# Fitting a minibinder to a helix of an MbtH-like protein

How does a binder grip a helix whose exposed face offers mostly small side chains? This site, on an MbtH-like domain-containing protein from Amycolatopsis, has alanines and a threonine at its centre, with larger aliphatic and charged residues around them. A partner has to cover a low, partly nonpolar surface while accommodating the polar groups on it.

Target sequence: MDPFLDDPGARFLVLESACGEHSLWPSYVDVPRGWRVALPATWRSEAIAYITAKRADRLLAGELGAAV

Starting binder, 88 residues: SNLSEKEIRSILAEAFVRNVPKLVEEYENGKISLEEFKEKMRKYVIDDAVEKAKERAGAENVDEEKLRKLLEKMLPVKIKIQEKLLNQ

Modelled complex:
């Protein structure tokens, strides 16, 4: 588990629950029941940016929708 | 103007995903401070979003000052969420 334990090339999925929550998930771990793959395996930094954008969009849509 | 609220949110989200991953790498590798990370996210994401809005709607159809104000109101929630996710 030497130099590859902290492999910067490690891949992550983004999962989505039935209620629209997003979670970061190691690509090599089986996906738990009740979740779907929203973003296929990618770099951690890209997966985190995707989750950020999705969470923020839900908040902005609710806020902007109320303003209408 | 010619861009709907939904289109503006989409442009911002795309600009975020396009620009932020490299900044995350720089931050996590200690190349920039947290404050530099936040400032670069604001600058790069907003500049990119404005450029893409002009491309989509035509530059003459975009009130840039108004668009920048709106984007500046939308972006802080993304920055806060991004920071929280990186500190987990």
């Amino acid at each position: 588990m030497d130099p590859f334990l902290d492999d910067p090339g490690a891949r992550f999925l983004v999962l989505e629950s039935a209620c629209g929550e997003h979670s970061l998930w190691p690509s090599y771990v089986d996906v738990p029941r009740g979740w779907r793959v929203a973003l296929p395996a990618t770099w951690r930094s890209e997966a985190i940016a995707y989750i950020t954008a999705k969470r923020a969009d839900r908040l902005l849509a609710g806020e902007l929708g109320a303003a209408v | 103007s010619n861009l709907s609220e939904k289109e503006i949110r989409s442009i911002l989200a795309e600009a975020f995903v396009r620009n932020v991953p490299k900044l995350v790498e720089e931050y996590e590798n200690g190349k920039i401070s947290l404050e530099e990370f936040k400032e670069k996210m604001r600058k790069y994401v907003i500049d990119d979003a404005v450029e893409k809005a002009k491309e989509r709607a035509g530059a003459e159809n975009v009130d840039e000052e108004k668009l920048r104000k709106l984007l500046e109101k939308m972006l802080p929630v993304k920055i806060k969420i991004q920071e929280k996710l990186l500190n987990q």

All structures and binding outcomes here are computational estimates, and none has been measured.

The binder lays helices 1 and 3 against the target helix. Binder Glu28 pairs with target Arg44 at one end, and binder Arg9 with target Asp57 toward the other. Every substitution is in the binder. Each variant is built from, and compared with, the best design so far, called the reference.

## Helix 1 and the end of helix 3

Problem: Assume Ala13Leu, Phe16Leu and Leu85Ile are introduced. Is binding predicted to drop?

Solution: Yes, it is predicted to drop sharply, and the starting design remains the reference. There, binder Ala13 grazes target Ala53, Phe16 covers target Ala49 and Thr52, and Leu85 meets target Ile48, Ile51 and Thr52. The variant cannot be placed reliably. All three positions stay hydrophobic, which suggests a problem of shape, though no single substitution can be blamed.

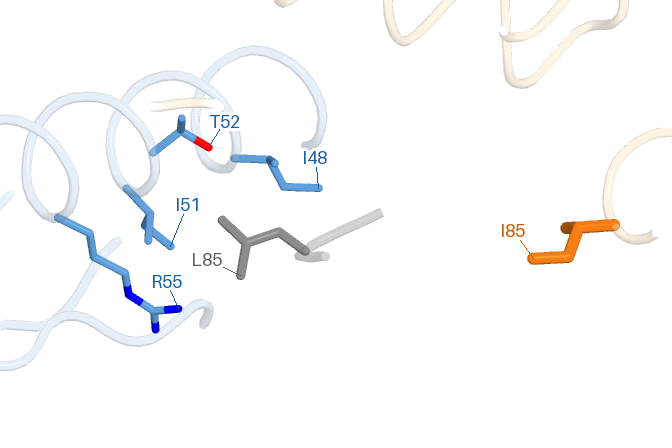
Leu85Ile, overlaid on the reference pose, with the old side chain gray, the new one orange and target Ile48, Ile51, Thr52 and Arg55 blue. In every panel, a dashed line is a polar contact in that particular model; the text follows the consensus of the predictions, so the two can differ.

Problem: Do Lys38Glu, Gln82Phe and Glu83Leu improve predicted binding, or are they a liability?

Solution: They are a predicted liability and are not kept. Of the three original residues, only Gln82 steadily touches the target, hydrogen bonding to its Thr52. Phenylalanine cannot make that bond, a plausible cost, although the variant has no dependable pose to inspect.

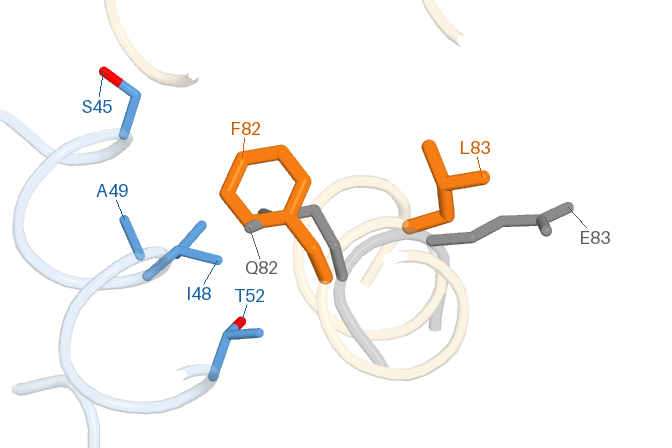
Gln82Phe and Glu83Leu, with target Ser45, Ile48, Ala49 and Thr52.

Problem: Is Gln82Phe alone a predicted upgrade over the reference?

Solution: No, it is a predicted downgrade. The binding geometry is again uncertain, but this substitution is now shown to be unfavorable by itself. Removing the amide may leave the hydroxyl of target Thr52 covered and without a partner.

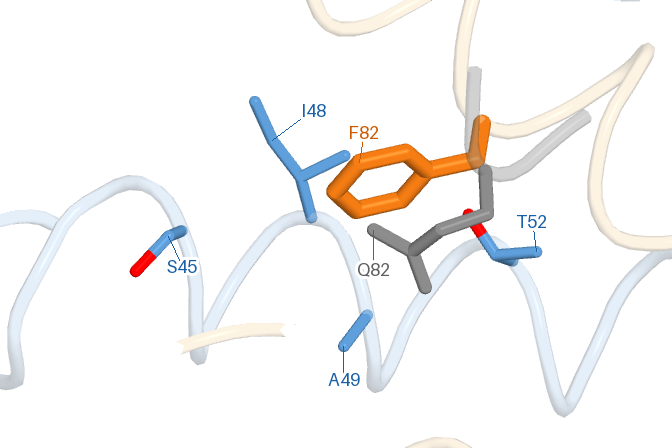
Gln82Phe, with target Ser45, Ile48, Ala49 and Thr52.

Problem: How does predicted affinity change with Ala13Met?

Solution: Predicted affinity falls, so the reference stands. Binder Ala13 lies just within reach of target Ala53, and no clear pose emerges with methionine. The longer side chain may be hard to accommodate among its present neighbours.

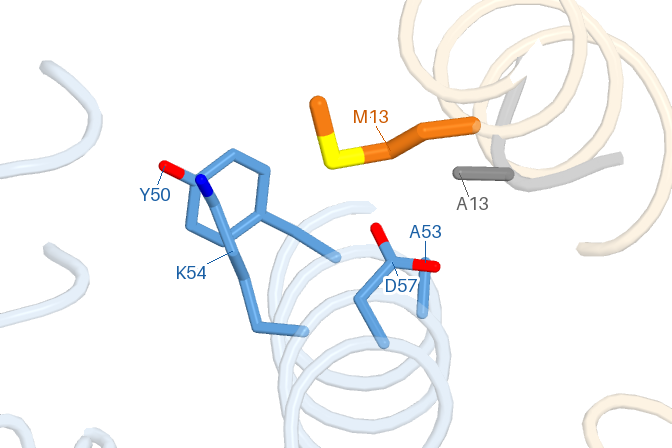
Ala13Met, with target Tyr50, Ala53, Lys54 and Asp57.

## The face of helix 3 and its neighbours

Problem: Suppose Lys78Leu is introduced. Is binding predicted to drop?

Solution: No, it is predicted to rise greatly, and this variant becomes the reference. Binder Lys78 rests on target Ala53 and Ala56, whereas leucine keeps only Ala56. Binder Glu5 also loses target Leu64, and binder Leu85 loses target Thr52, so added contact does not explain the gain. More likely, leucine avoids the cost of stripping water from an unpaired charge beside nonpolar methyl groups.

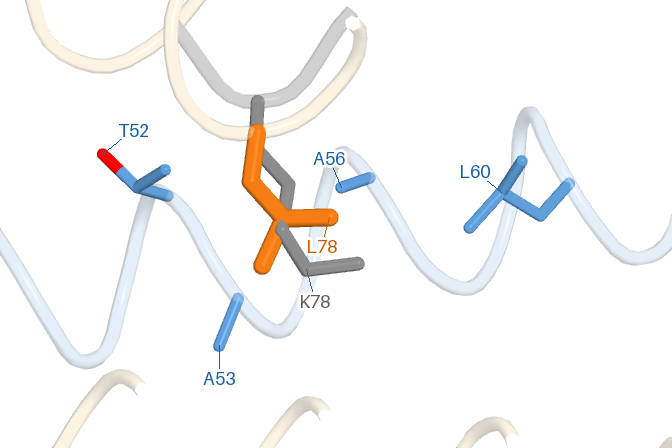
Lys78Leu, with target Thr52, Ala53, Ala56 and Leu60.

Problem: Are Glu25Leu, Gln82Ser and Leu85Arg expected to help binding or hinder it?

Solution: They are predicted to hinder it severely and are discarded. In the reference, binder Glu25 and Gln82 hydrogen bond to target Ser45 and Thr52 respectively, while binder Leu85 sits against target Ile48 and Ile51. No trustworthy pose results. Leucine cannot keep the first bond, serine may be too short for the second, and arginine brings charge to a hydrophobic patch; any of these could contribute.

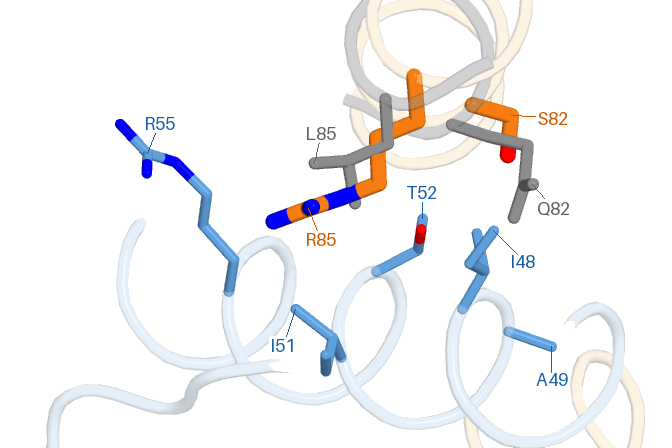
Leu85Arg and Gln82Ser, with target Ile48, Ala49, Ile51, Thr52 and Arg55.

Problem: Is the combination of Phe16Leu, Val17Asn and Leu85Phe an upgrade in predicted binding?

Solution: No, it is a sideways move in the predictions, and the reference is unchanged. The binder shifts, with its Leu16 touching target Thr52 and Ala53 instead of Ala49 and Thr52, while position 17 stays marginal. Binder Phe85 keeps target Ile48 and Ile51, reaches target Leu24 and makes a backbone hydrogen bond to target Arg44. Elsewhere, helix 1 picks up target Ala56 and Leu60 contacts as binder Val77 loses them, so gains and losses may cancel.

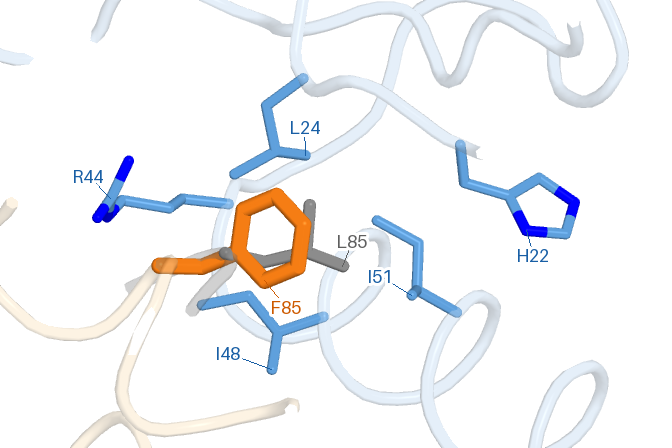
Leu85Phe, with the old binder overlaid on the new pose beside target His22, Leu24, Arg44, Ile48 and Ile51.

Problem: What happens to predicted affinity with Phe16Arg, Met74Leu and Gln82His?

Solution: Predicted affinity falls steeply, and none is retained. The original side chains cover target Ala49 and Thr52, touch target Leu60, and hydrogen bond to target Thr52, respectively. Burying arginine where the phenyl ring sits is probably costly, but with no settled pose and simultaneous changes, the cause remains open.

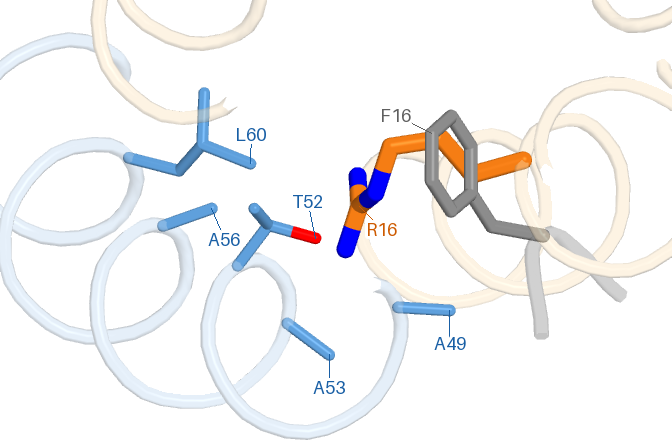
Phe16Arg, with target Ala49, Thr52, Ala53, Ala56 and Leu60.

## Around target Thr52

Problem: Assume Ala13Thr, Lys73Glu and Ile81Leu are made. Is binding predicted to weaken?

Solution: Yes, it is predicted to weaken, so the reference stays. Binder Thr13 now rests on target Ala53, and position 73 remains outside the interface. Binder Leu81 keeps target Arg55 and Ala56 but trades Thr52 for Leu59, while binder Leu85 picks up target Thr52. Isoleucine's branching may fit better, though these contacts do not clearly explain the decline.

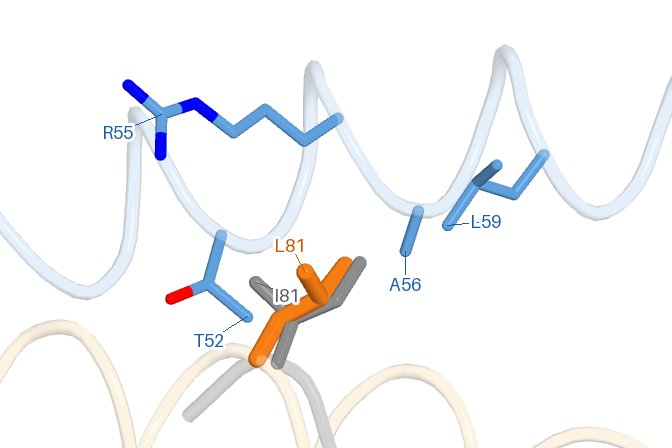
Ile81Leu, with target Thr52, Arg55, Ala56 and Leu59.

Problem: With binder Leu78 in place, does Gln82Phe improve predicted binding, or is it a liability?

Solution: It is again a predicted liability and is left out. The ring lies against target Ile48, Ala49 and Thr52, and new contacts appear elsewhere, including binder Val17 with target Ala49. However, the hydrogen bond to target Thr52 disappears, as do the links from binder Glu25 and Glu28 to target Ser45 and Arg44. The extra packing apparently does not repay these polar losses.

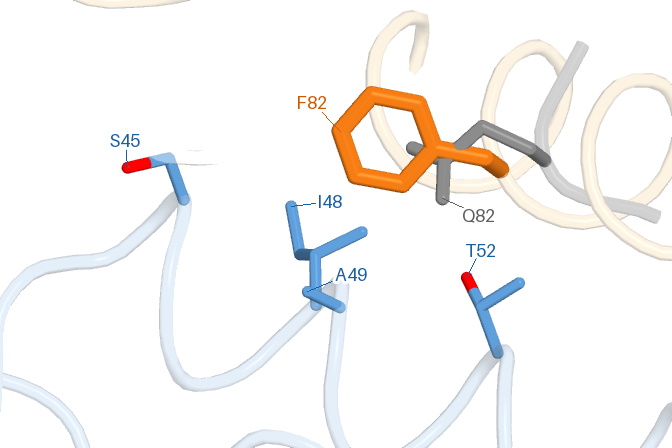
Gln82Phe beside target Ser45, Ile48, Ala49 and Thr52.

Problem: Is Ile81Tyr a predicted upgrade over the reference?

Solution: No, it is a large predicted downgrade. Binder Ile81 nestles among target Thr52, Arg55 and Ala56, whereas the tyrosine variant finds no convincing placement. A long, rigid ring may not fit where the helices approach so closely.

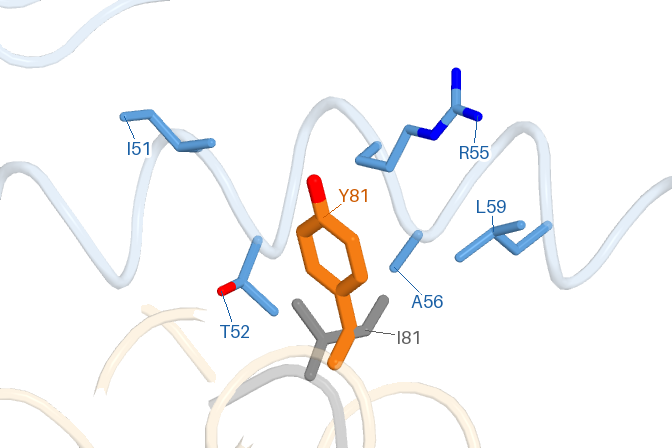
Ile81Tyr, with target Ile51, Thr52, Arg55, Ala56 and Leu59.

## Toward target Asp57 and Leu60

Problem: How does predicted affinity respond to Arg9Lys, Leu70Met and Leu78Ala?

Solution: Predicted affinity falls sharply, and the reference holds. Binder Lys9 preserves the salt bridge to target Asp57 but lacks arginine's packing against Leu60 and Ala61. Binder Ala78 only brushes target Thr52 and Ala56, while Met70 newly reaches target Glu63 and Ala67. The binder shifts, gaining some helix 1 contacts but losing its polar links to target Arg44 and Ser45. A gap at position 78 could contribute, though its effect is not isolated.

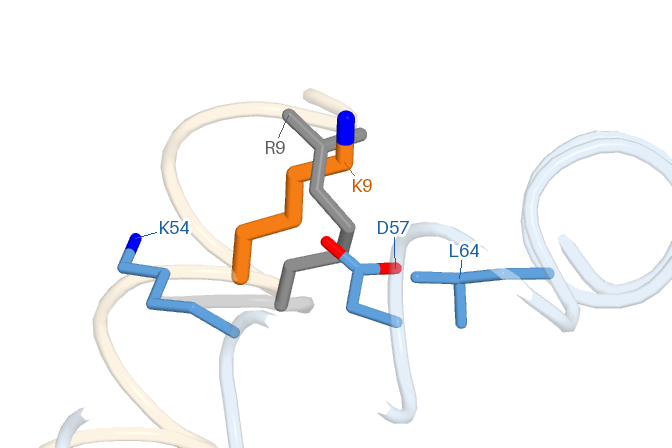
Arg9Lys, with the old binder overlaid on the new pose beside target Lys54, Asp57 and Leu64.

Problem: Suppose Glu5Leu, Val77Asp and Leu85Glu are introduced. Is binding predicted to drop?

Solution: Yes, it is predicted to drop a long way, and the variant is set aside. Binder Glu5 has no stable partner in the reference, but Val77 touches target Ala56, Leu59 and Leu60, and Leu85 touches target Ile48 and Ile51. The new complex is poorly defined. Carboxylates are expensive to remove from water, so both nonpolar patches probably disfavor them.

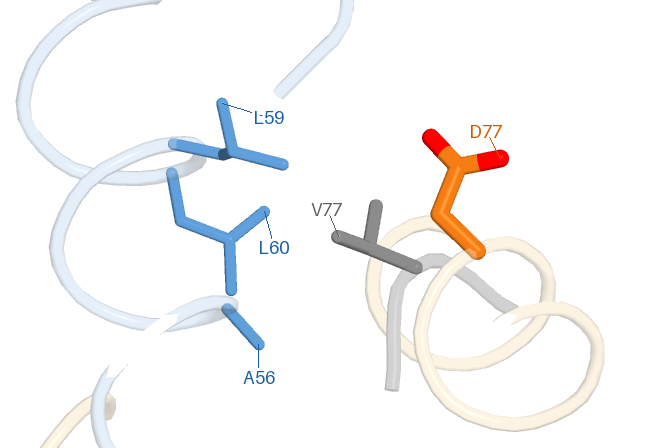
Val77Asp, overlaid on the reference pose, with target Ala56, Leu59 and Leu60.

Problem: Does Arg9His improve predicted binding, or is it a liability?

Solution: It is a major predicted liability, so arginine stays. Binder His9 still touches target Leu60 but loses Ala61 and the salt bridge to Asp57. The bridge from binder Glu28 to target Arg44 also goes, although binder Leu85 gains target Thr52. Histidine is shorter and mostly neutral, so it probably lacks the reach and charge needed here.

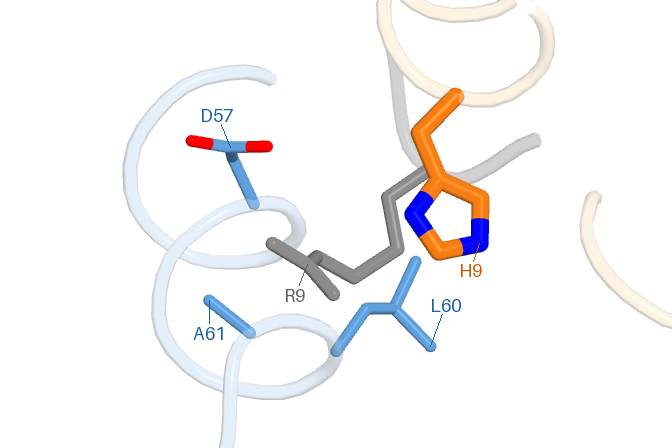
Arg9His, with target Asp57, Leu60 and Ala61.

Problem: Are Arg9Glu, Val77Glu and Gln82Phe together a predicted upgrade?

Solution: No, they are a severe predicted downgrade. No reliable pose emerges, but the reference suggests reasons. Binder Glu9 would face the like charge of target Asp57, Glu77 would meet target Leu59 and Leu60, and Phe82 would forfeit the hydrogen bond to target Thr52. Their shares cannot be separated.

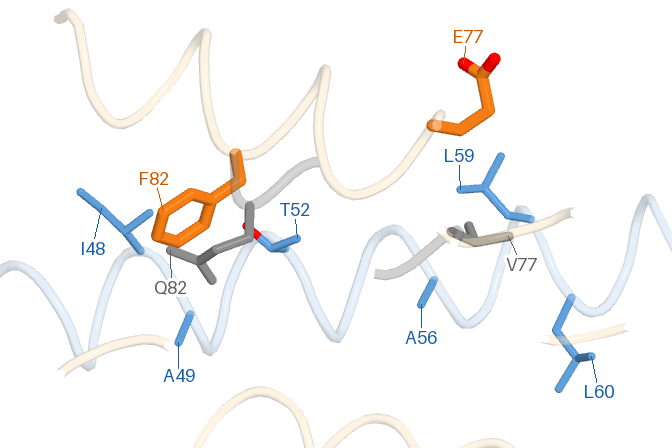
Gln82Phe and Val77Glu, with target Ile48, Ala49, Thr52, Ala56, Leu59 and Leu60.

Problem: What change in predicted affinity follows Ala13Met, Val24Ala and Leu78Phe?

Solution: Predicted affinity rises, and this variant becomes the reference. Binder Met13 extends across target Ala53, Lys54 and Asp57. Binder Phe78 spans target Ala53, Ala56 and Leu60, where leucine meets only Ala56. Binder Ala24 gives up valine's contact with target Ser45, and binder Leu85 regains target Thr52. Broader coverage of the low alanine surface plausibly helps, but the credit belongs to the set. Since Ala13Met alone is unfavorable in the starting design, its effect seems to depend on its surroundings.

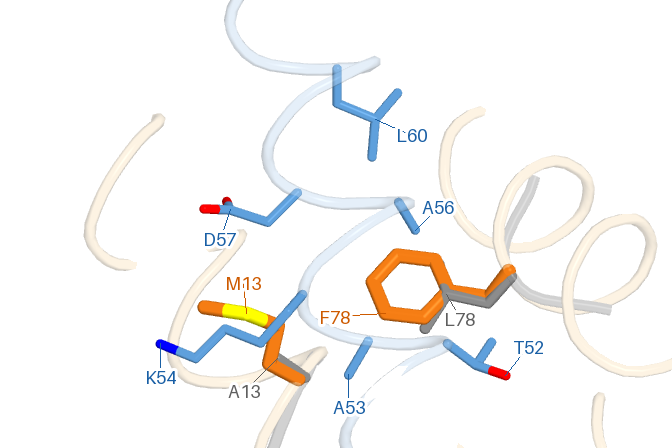
Leu78Phe and Ala13Met, with target Thr52, Ala53, Lys54, Ala56, Asp57 and Leu60.

Problem: Assume Glu28Asn, Phe78Tyr and Leu86Asn are introduced. Is binding predicted to drop?

Solution: No, it is predicted to stay about level, and the reference is kept. Binder Tyr78 covers the same target residues as phenylalanine. Binder Asn28 loses the salt bridge to target Arg44, Asn86 only skims target Ile48, and binder Arg9, Met13 and Gln82 each shed some packing. The contacts do not explain why these losses cost so little; positions 28 and 86 may matter less because they lie at the edge.

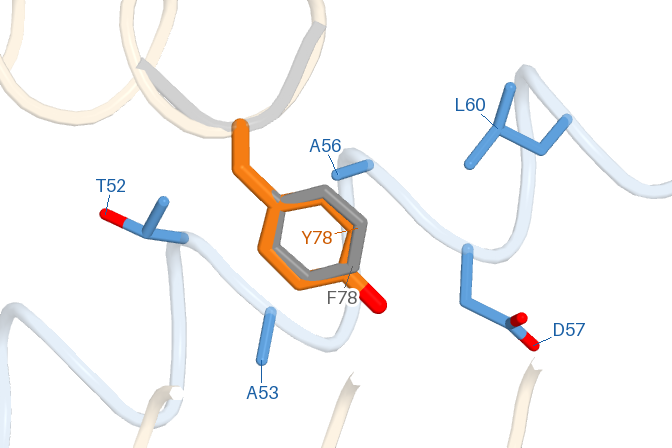
Phe78Tyr, with target Thr52, Ala53, Ala56, Asp57 and Leu60.

## The interface as a whole

The best design carries Ala13Met, Val24Ala and Lys78Phe, the last reached by way of leucine. It is predicted to bind far better than the start, and its interface is modelled with confidence.

Final sequence: SNLSEKEIRSILMEAFVRNVPKLAEEYENGKISLEEFKEKMRKYVIDDAVEKAKERAGAENVDEEKLRKLLEKMLPVFIKIQEKLLNQ

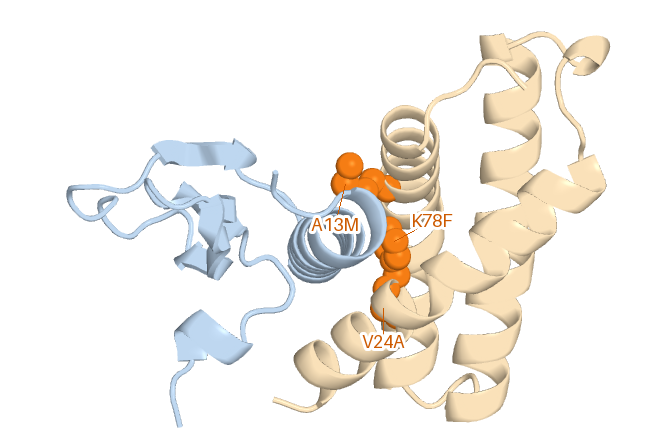
The final complex, with the target pale blue, the binder pale orange and side chains that differ from the start as orange spheres.

The predictions favor a hydrophobic surface laid over the target's alanines. The clearest gain comes from replacing lysine with leucine at binder position 78, and aromatic rings also suit that position in designs carrying Met13. Around it, binder Phe16, Met74, Val77, Ile81 and Leu85 supply nonpolar packing, with some apparent latitude at 16 and 85.

They also favor specific polar partners: binder Arg9 for target Asp57, and binder Gln82 for target Thr52. The edge contacts of binder Glu28 and Leu86 appear more negotiable. Single substitutions argue against histidine at binder position 9, tyrosine at 81 and phenylalanine at 82. Combined substitutions suggest, less directly, avoiding charge at 16, 77 and 85 and a very small side chain at 78.